# Reading a minibinder's interface with YchJ

The surface that the binder covers on YchJ, a UPF0225 protein from Salmonella choleraesuis, spans helices, strands and loops. It mixes aromatic and aliphatic side chains with charged groups and exposed backbone.

Target sequence: MSQPCPCGSADEYSLCCGRIVSGERVAPDPSHLMRSRYCAFVMKDADYLIKSWHPTCNAAAFRDDIIAGFANTRWLGLTIFEHTWSEAENTGYVSFIARFSEQGKTGAIIERSRFIKENGQWYYIDGTRPQLGRNDPCPCGSGKKFKKCCGQ

Starting minibinder, 67 residues: NKEEKLAIEVYKKARELGYSDKEVEEAVEELKKRGYSEREIYSMLLRAFKVIKKKNPQFLKIKVERF

A model of the two together, with the target as the first chain:
Amino acid sequence: MSQPCPCGSADEYSLCCGRIVSGERVAPDPSHLMRSRYCAFVMKDADYLIKSWHPTCNAAAFRDDIIAGFANTRWLGLTIFEHTWSEAENTGYVSFIARFSEQGKTGAIIERSRFIKENGQWYYIDGTRPQLGRNDPCPCGSGKKFKKCCGQ
Amino acid sequence: NKEEKLAIEVYKKARELGYSDKEVEEAVEELKKRGYSEREIYSMLLRAFKVIKKKNPQFLKIKVERF
Repeated sequence: MSQPCPCGSADEYSLCCGRIVSGERVAPDPSHLMRSRYCAFVMKDADYLIKSWHPTCNAAAFRDDIIAGFANTRWLGLTIFEHTWSEAENTGYVSFIARFSEQGKTGAIIERSRFIKENGQWYYIDGTRPQLGRNDPCPCGSGKKFKKCCGQ
Repeated sequence: NKEEKLAIEVYKKARELGYSDKEVEEAVEELKKRGYSEREIYSMLLRAFKVIKKKNPQFLKIKVERF
């Protein structure tokens, strides 16, 4: 059964992030890895989240905590508003807003995620807050200021 | 105000899980170093505390960021 990819690409999941999550295709850049990780949260795929995290981050030790979080969260959409990477330096960054609903309340994760490429594969490392001011237009495209939209 | 209510709830929940106030303060400072405001930090901590059932010493250090 075809499903639109949760990452927002307008392609079917099985032809988009599904190929990356299954291992059929290697993510070609940090943005595709980030989109695939978002889809793994939607699909509750803890194993993919762990293997796409860099091994030094020891995400395997938190498998049960990752799984415990799945039941509480309904994902509402992903917006990527920065993607910069260097193939020569094997580093990259993706800034995003991931909107969610928990117990009837909406929220958002905002993060500038750092990625490195090793052995031909991109891995997630860690994150910081992206440069995004309270009075900036919200990256989600609503036309509202961030503080009145996803930054509530 | 809303930030004050979030902070009260965060420390209350952390104590129920077995975290000391100092452990929460250290997590808050780490997230400030990553660029988040206190309001954002308390929201992140409260969300994280909803999913754990007992103290995990490394949880605040590593898992507060979830992507």

All structures here are modelled, and every verdict on binding is a prediction drawn from them, not a measurement. Each mutant is built on the current lead, initially the starting design. Target residues are marked as such, and all others belong to the binder.

## 1. R34H/E65H

Problem: Can you tell me whether R34H/E65H improves or worsens predicted binding?

Solution: It worsens it, so the starting design stays. H34 keeps arginine's contacts with target T128 and R129. Both histidines hydrogen-bond to the backbone of target G127, and H65 also bonds to target E111, which E65 only grazed. These added bonds leave the decline unexplained.

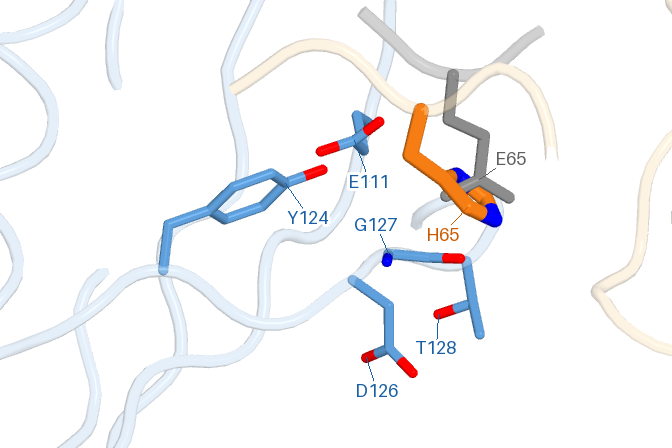
E65H beside target E111, Y124 and G127, with the old side chain gray, the new one orange and target residues blue. Here and below, any dashes link polar atoms that lie close in one sampled model; the description keeps to bonds found in a majority of the models.

## 2. E40W/N56M/K63I

Problem: Which direction does computed affinity move with E40W/N56M/K63I?

Solution: Sharply downward. In the current lead, E40 forms a salt bridge with target R129, N56 hydrogen-bonds to target D65, and K63 brushes target I66. The mutant cannot be placed reliably on the target. Hydrophobic replacements plausibly forfeit both polar links, but no single substitution can be blamed.

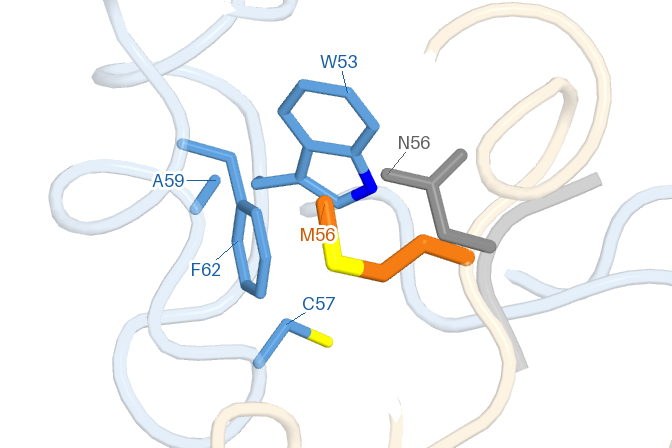
N56M near target W53, C57, A59 and F62, with the old binder overlaid on the new pose.

## 3. G35W/R47Y

Problem: Would G35W/R47Y make the binder better?

Solution: Probably not; it looks far worse, and its modelled position is uncertain. R47, in helix 3, normally lies against target F100 and pairs with target E102, using a charge that tyrosine lacks. Loop residue G35 hardly meets target R129, though tryptophan there might strain the loop.

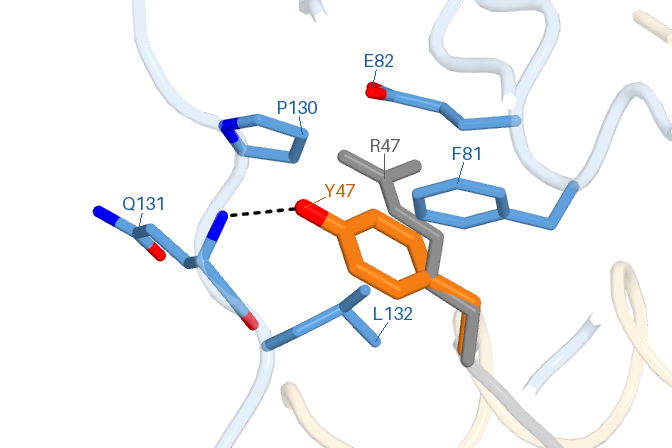
R47Y near target F81, E82, P130, Q131 and L132, with the old binder overlaid on the new pose.

## 4. Y36E/Q58V

Problem: With Y36E/Q58V, is predicted binding tightened or loosened?

Solution: Greatly loosened, by the look of it, and no trustworthy complex emerges. Loop residue Y36 had rested on target T128 and R129 and hydrogen-bonded to the backbone of target I110 and T128, while Q58 lay against target F62. Glutamate probably cannot reproduce tyrosine's ring and hydroxyl, although valine may share the blame.

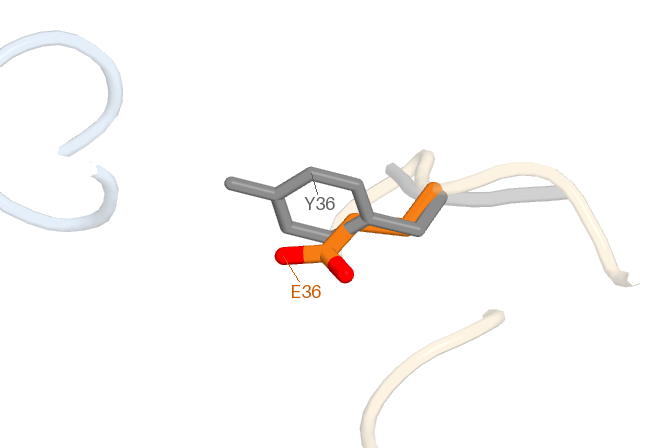
Y36E, with the old binder overlaid on the new pose and no target residue near enough to draw.

## 5. S43K/I52V/Q58E

Problem: Say whether S43K/I52V/Q58E hurts or helps modelled binding.

Solution: It helps, and this mutant becomes the current lead. S43 in helix 3 had no lasting partner, whereas the longer lysine hydrogen-bonds to the backbone of target Q152. V52 gives up a faint touch on target D65, and E58 lies against target F62 as glutamine did. The new bond is a plausible cause, but the substitutions arrive together.

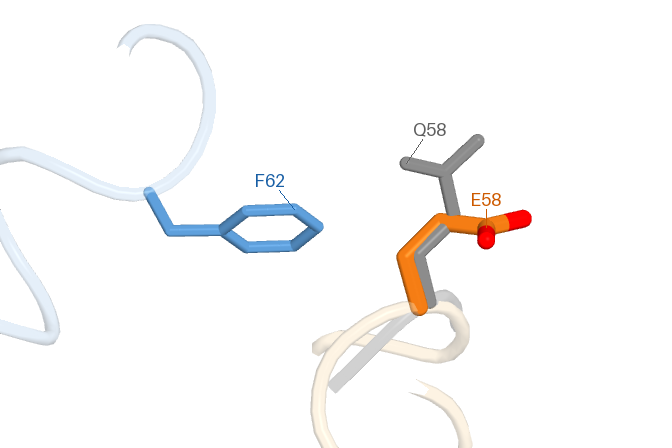
Q58E beside target F62.

## 6. K43S/R47K/R66N

Problem: Rate K43S/R47K/R66N as positive, negative or null for predicted affinity.

Solution: Negative, most likely, so the current lead stands. S43 loses the bond to target Q152, while K47 preserves the salt bridge to target E102. Near the binder's tail, N66 trades arginine's packing against target W53, Y124 and D126 for hydrogen bonds with target R37, E111 and Y124. N56 and F59 also let go of target D65. The losses apparently outweigh the gains.

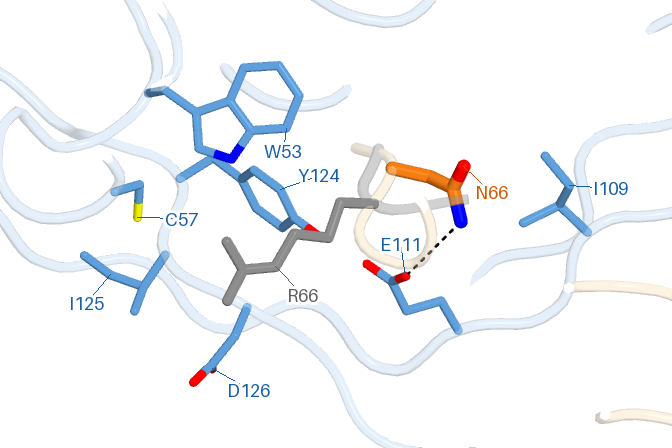
R66N among target W53, I109, E111, Y124 and D126.

## 7. G35Q/Y36D

Problem: Does G35Q/Y36D improve or worsen computed binding?

Solution: It worsens it greatly. Q35, like glycine, only skims the target. D36 loses tyrosine's packing and its hydrogen bonds to the backbone of target I110 and T128, and a new salt bridge from R34 to target E111 does not compensate. Aspartate is probably too short to stand in for tyrosine.

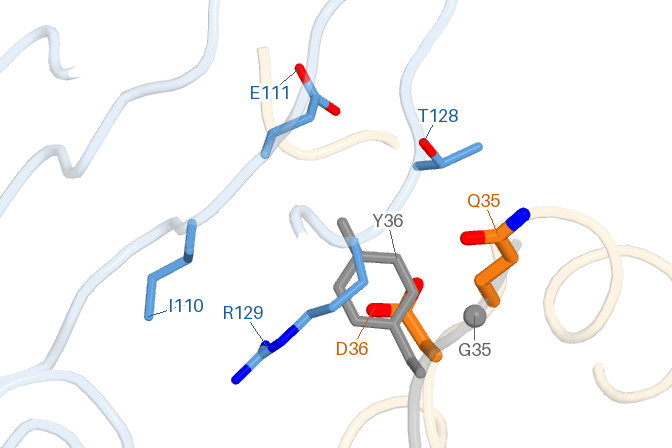
G35Q/Y36D beside target I110, E111, T128 and R129.

## 8. R34N/I62Y/F67W

Problem: Which way does predicted affinity move with R34N/I62Y/F67W?

Solution: Nowhere much, and the current lead stays. N34 retains the backbone bond to target R129, and Y62 finds no stable partner where isoleucine had little contact. W67 fills the same hydrophobic pocket as phenylalanine, among target M34, F41, W75 and F96, suggesting that either ring fits.

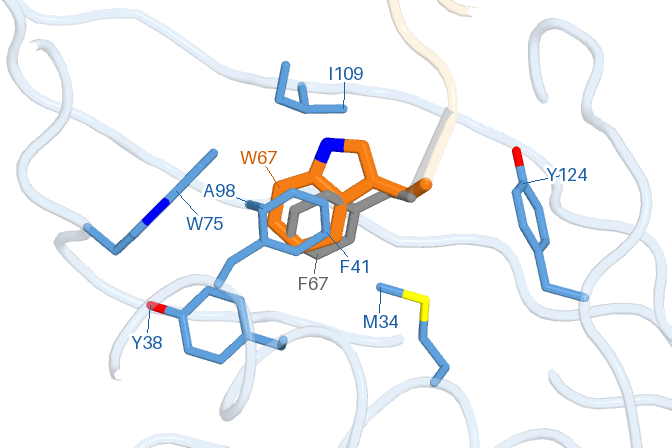
F67W among target M34, Y38, F41, W75, A98, I109 and Y124.

## 9. I62W/E65K

Problem: Would I62W/E65K make the binder better?

Solution: Probably, yes, and both helix 4 substitutions are carried forward. Where isoleucine merely grazed target F62, W62 spreads across target W53, A59, F62 and I66 and hydrogen-bonds to the backbone of target C57. K65 exchanges contact with target I109 for a backbone bond to target G127, and R34 gains a salt bridge to target D126. Covering the hydrophobic patch may well contribute, though neither substitution is tested alone.

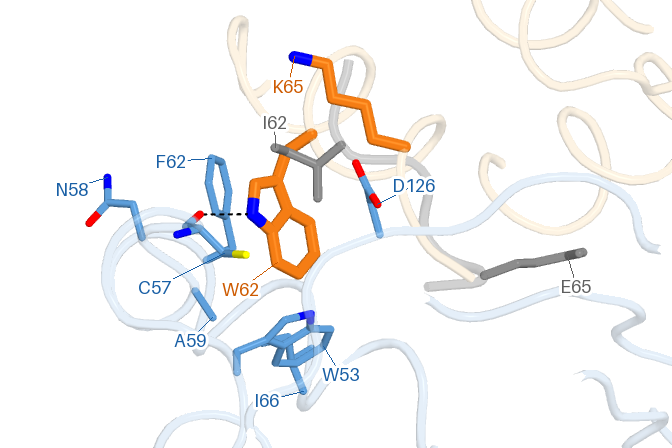
I62W/E65K with target W53, C57, A59, F62, I66 and D126.

## 10. W62F/R66N

Problem: With W62F/R66N, is modelled binding tightened or loosened?

Solution: Probably loosened, though with some doubt, and the current lead holds. Binder F62 stays on the hydrophobic patch but loses target I66 and the bond to target C57. N66 still meets target W53 and Y124, but no longer reaches target C57 or the backbone of target I125. Either smaller side chain could be responsible.

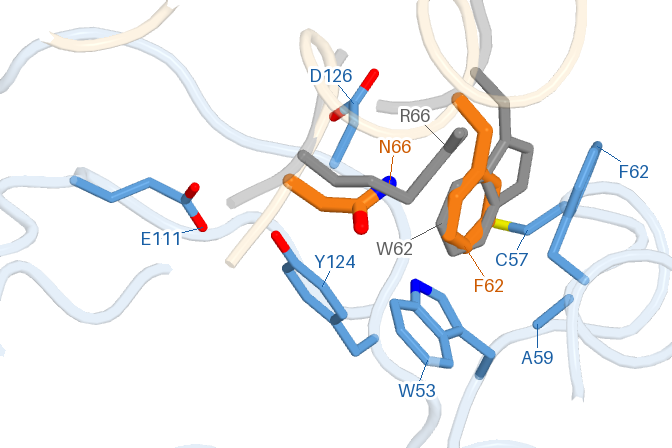
W62F/R66N with target W53, C57, A59, F62 and Y124.

## 11. E38L/W62F/R66N

Problem: Say whether E38L/W62F/R66N hurts or helps predicted binding.

Solution: Neither, so nothing is carried forward. Positions 62 and 66 behave much as in mutant 10, although binder F62 now touches target C57. The added E38L, in helix 3, seems to offset the probable loss. Neither glutamate nor leucine there holds on to the target, so direct contacts do not explain why.

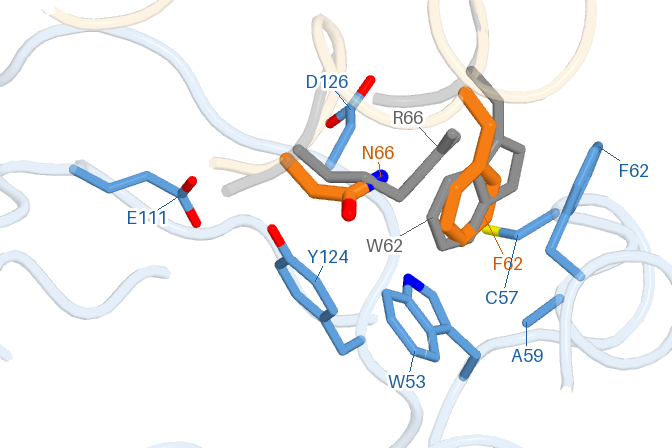
W62F/R66N beside target W53, C57, F62, Y124 and D126.

## 12. E38L/W62F

Problem: Rate E38L/W62F as positive, negative or null for computed affinity.

Solution: Positive, most likely, and this becomes the current lead. L38 still has no target partner. Binder F62 covers target W53, C57, A59 and F62 without tryptophan's hydrogen bond, and F67 gains contact with target M34 and F41. Only position 66 differs from mutant 11, so arginine is favored over asparagine, perhaps because it reaches the backbone of target I125.

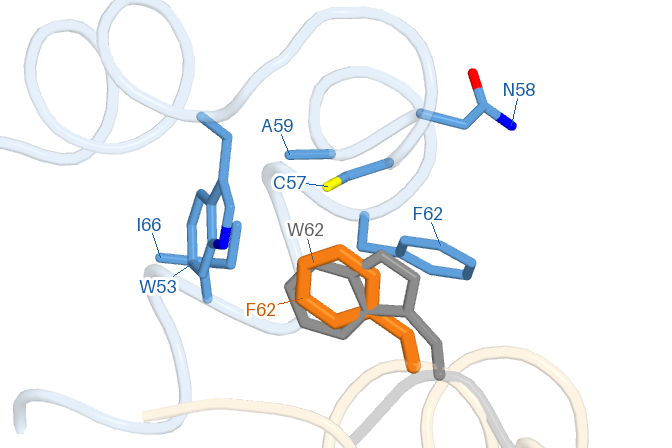
W62F among target W53, C57, A59, F62 and I66.

## 13. K43N/K65L

Problem: Can you tell whether K43N/K65L improves or worsens expected binding?

Solution: It worsens it, and both lysines stay. K43 by now only brushes target G151 and Q152, and asparagine loses even that. L65 keeps the backbone bond to target G127. These small changes explain little, although removing positive charge near target D126 might matter.

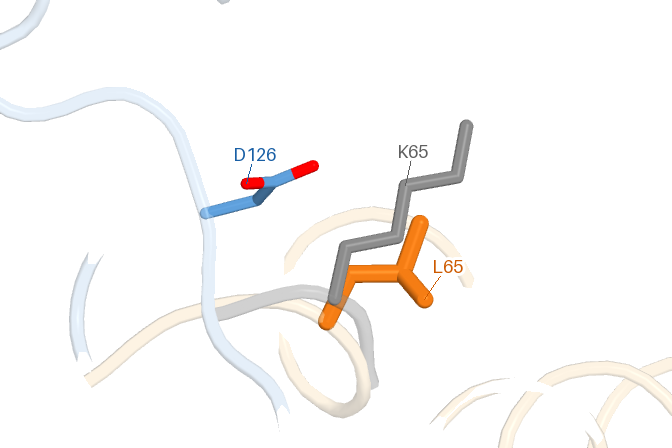
K65L beside target D126.

## 14. R34D/R47H

Problem: Which direction does predicted affinity move with R34D/R47H?

Solution: Downward, so both arginines remain. D34, in helix 2, keeps the backbone bond to target R129 but loses the salt bridge to target D126. H47 still lies against target F100, but leaves target I109 and offers target E102 a hydrogen bond in place of a salt bridge. Lost charge pairing is the likely cost.

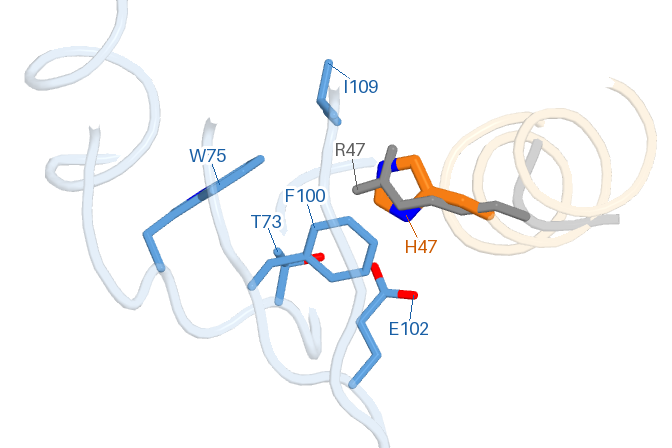
R47H with target T73, W75, F100, E102 and I109.

## 15. Y36F/F62I

Problem: Would Y36F/F62I make the binder better?

Solution: Probably not; it looks far worse. F36 still rests on target T128 and R129 but, lacking the hydroxyl, loses the bonds to the backbone of target I110 and T128. I62 stays on its patch but loses target C57, and the links from R34 to target D126 and from N56 to target D65 disappear. The missing hydroxyl is a strong suspect, though its effect is not isolated.

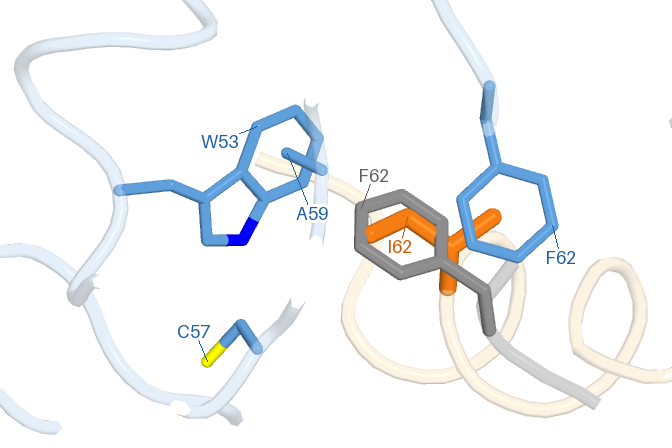
F62I among target W53, C57, A59 and F62.

## What YchJ wants from a binder

The best design is mutant 12, which carries E38L/S43K/I52V/Q58E/I62F/E65K relative to the start. It is predicted to bind far better than the starting design, with a confidently modelled interface.

Final sequence: NKEEKLAIEVYKKARELGYSDKEVEEAVEELKKRGYSLREIYKMLLRAFKVVKKKNPEFLKFKVKRF

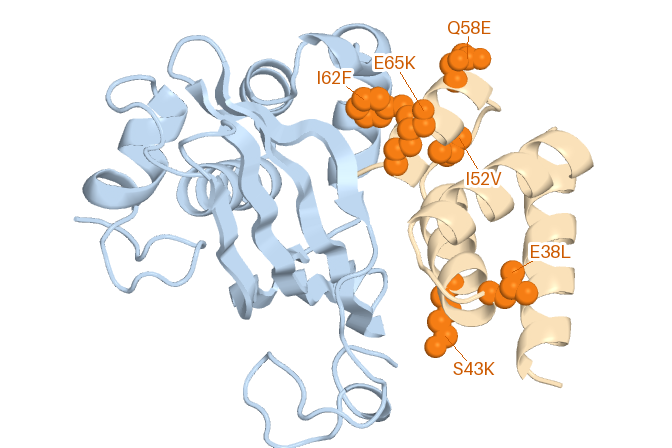
The whole final complex, with the target pale blue, the binder pale orange and side chains that differ from the start as orange spheres.

The predictions favor aromatic anchors: tyrosine at binder position 36 to hydrogen-bond with target backbone, phenylalanine or tryptophan at 62 to cover the patch around target W53, and either of those rings at 67 in the pocket lined by target F41, W75 and F96.

Around these anchors they favor complementary polar groups, pairing R34 with target D126, E40 with target R129, R47 with target E102 and N56 with target D65. Arginine suits position 66, and the best design also has lysines at 43 and 65 and leucine at 38, for less certain reasons.

Although most of the evidence comes from combined substitutions, the predictions argue against replacing Y36, putting larger residues at G35, shortening R66 to asparagine or making the polar contacts hydrophobic. Extra hydrogen bonds alone do not ensure better predicted binding.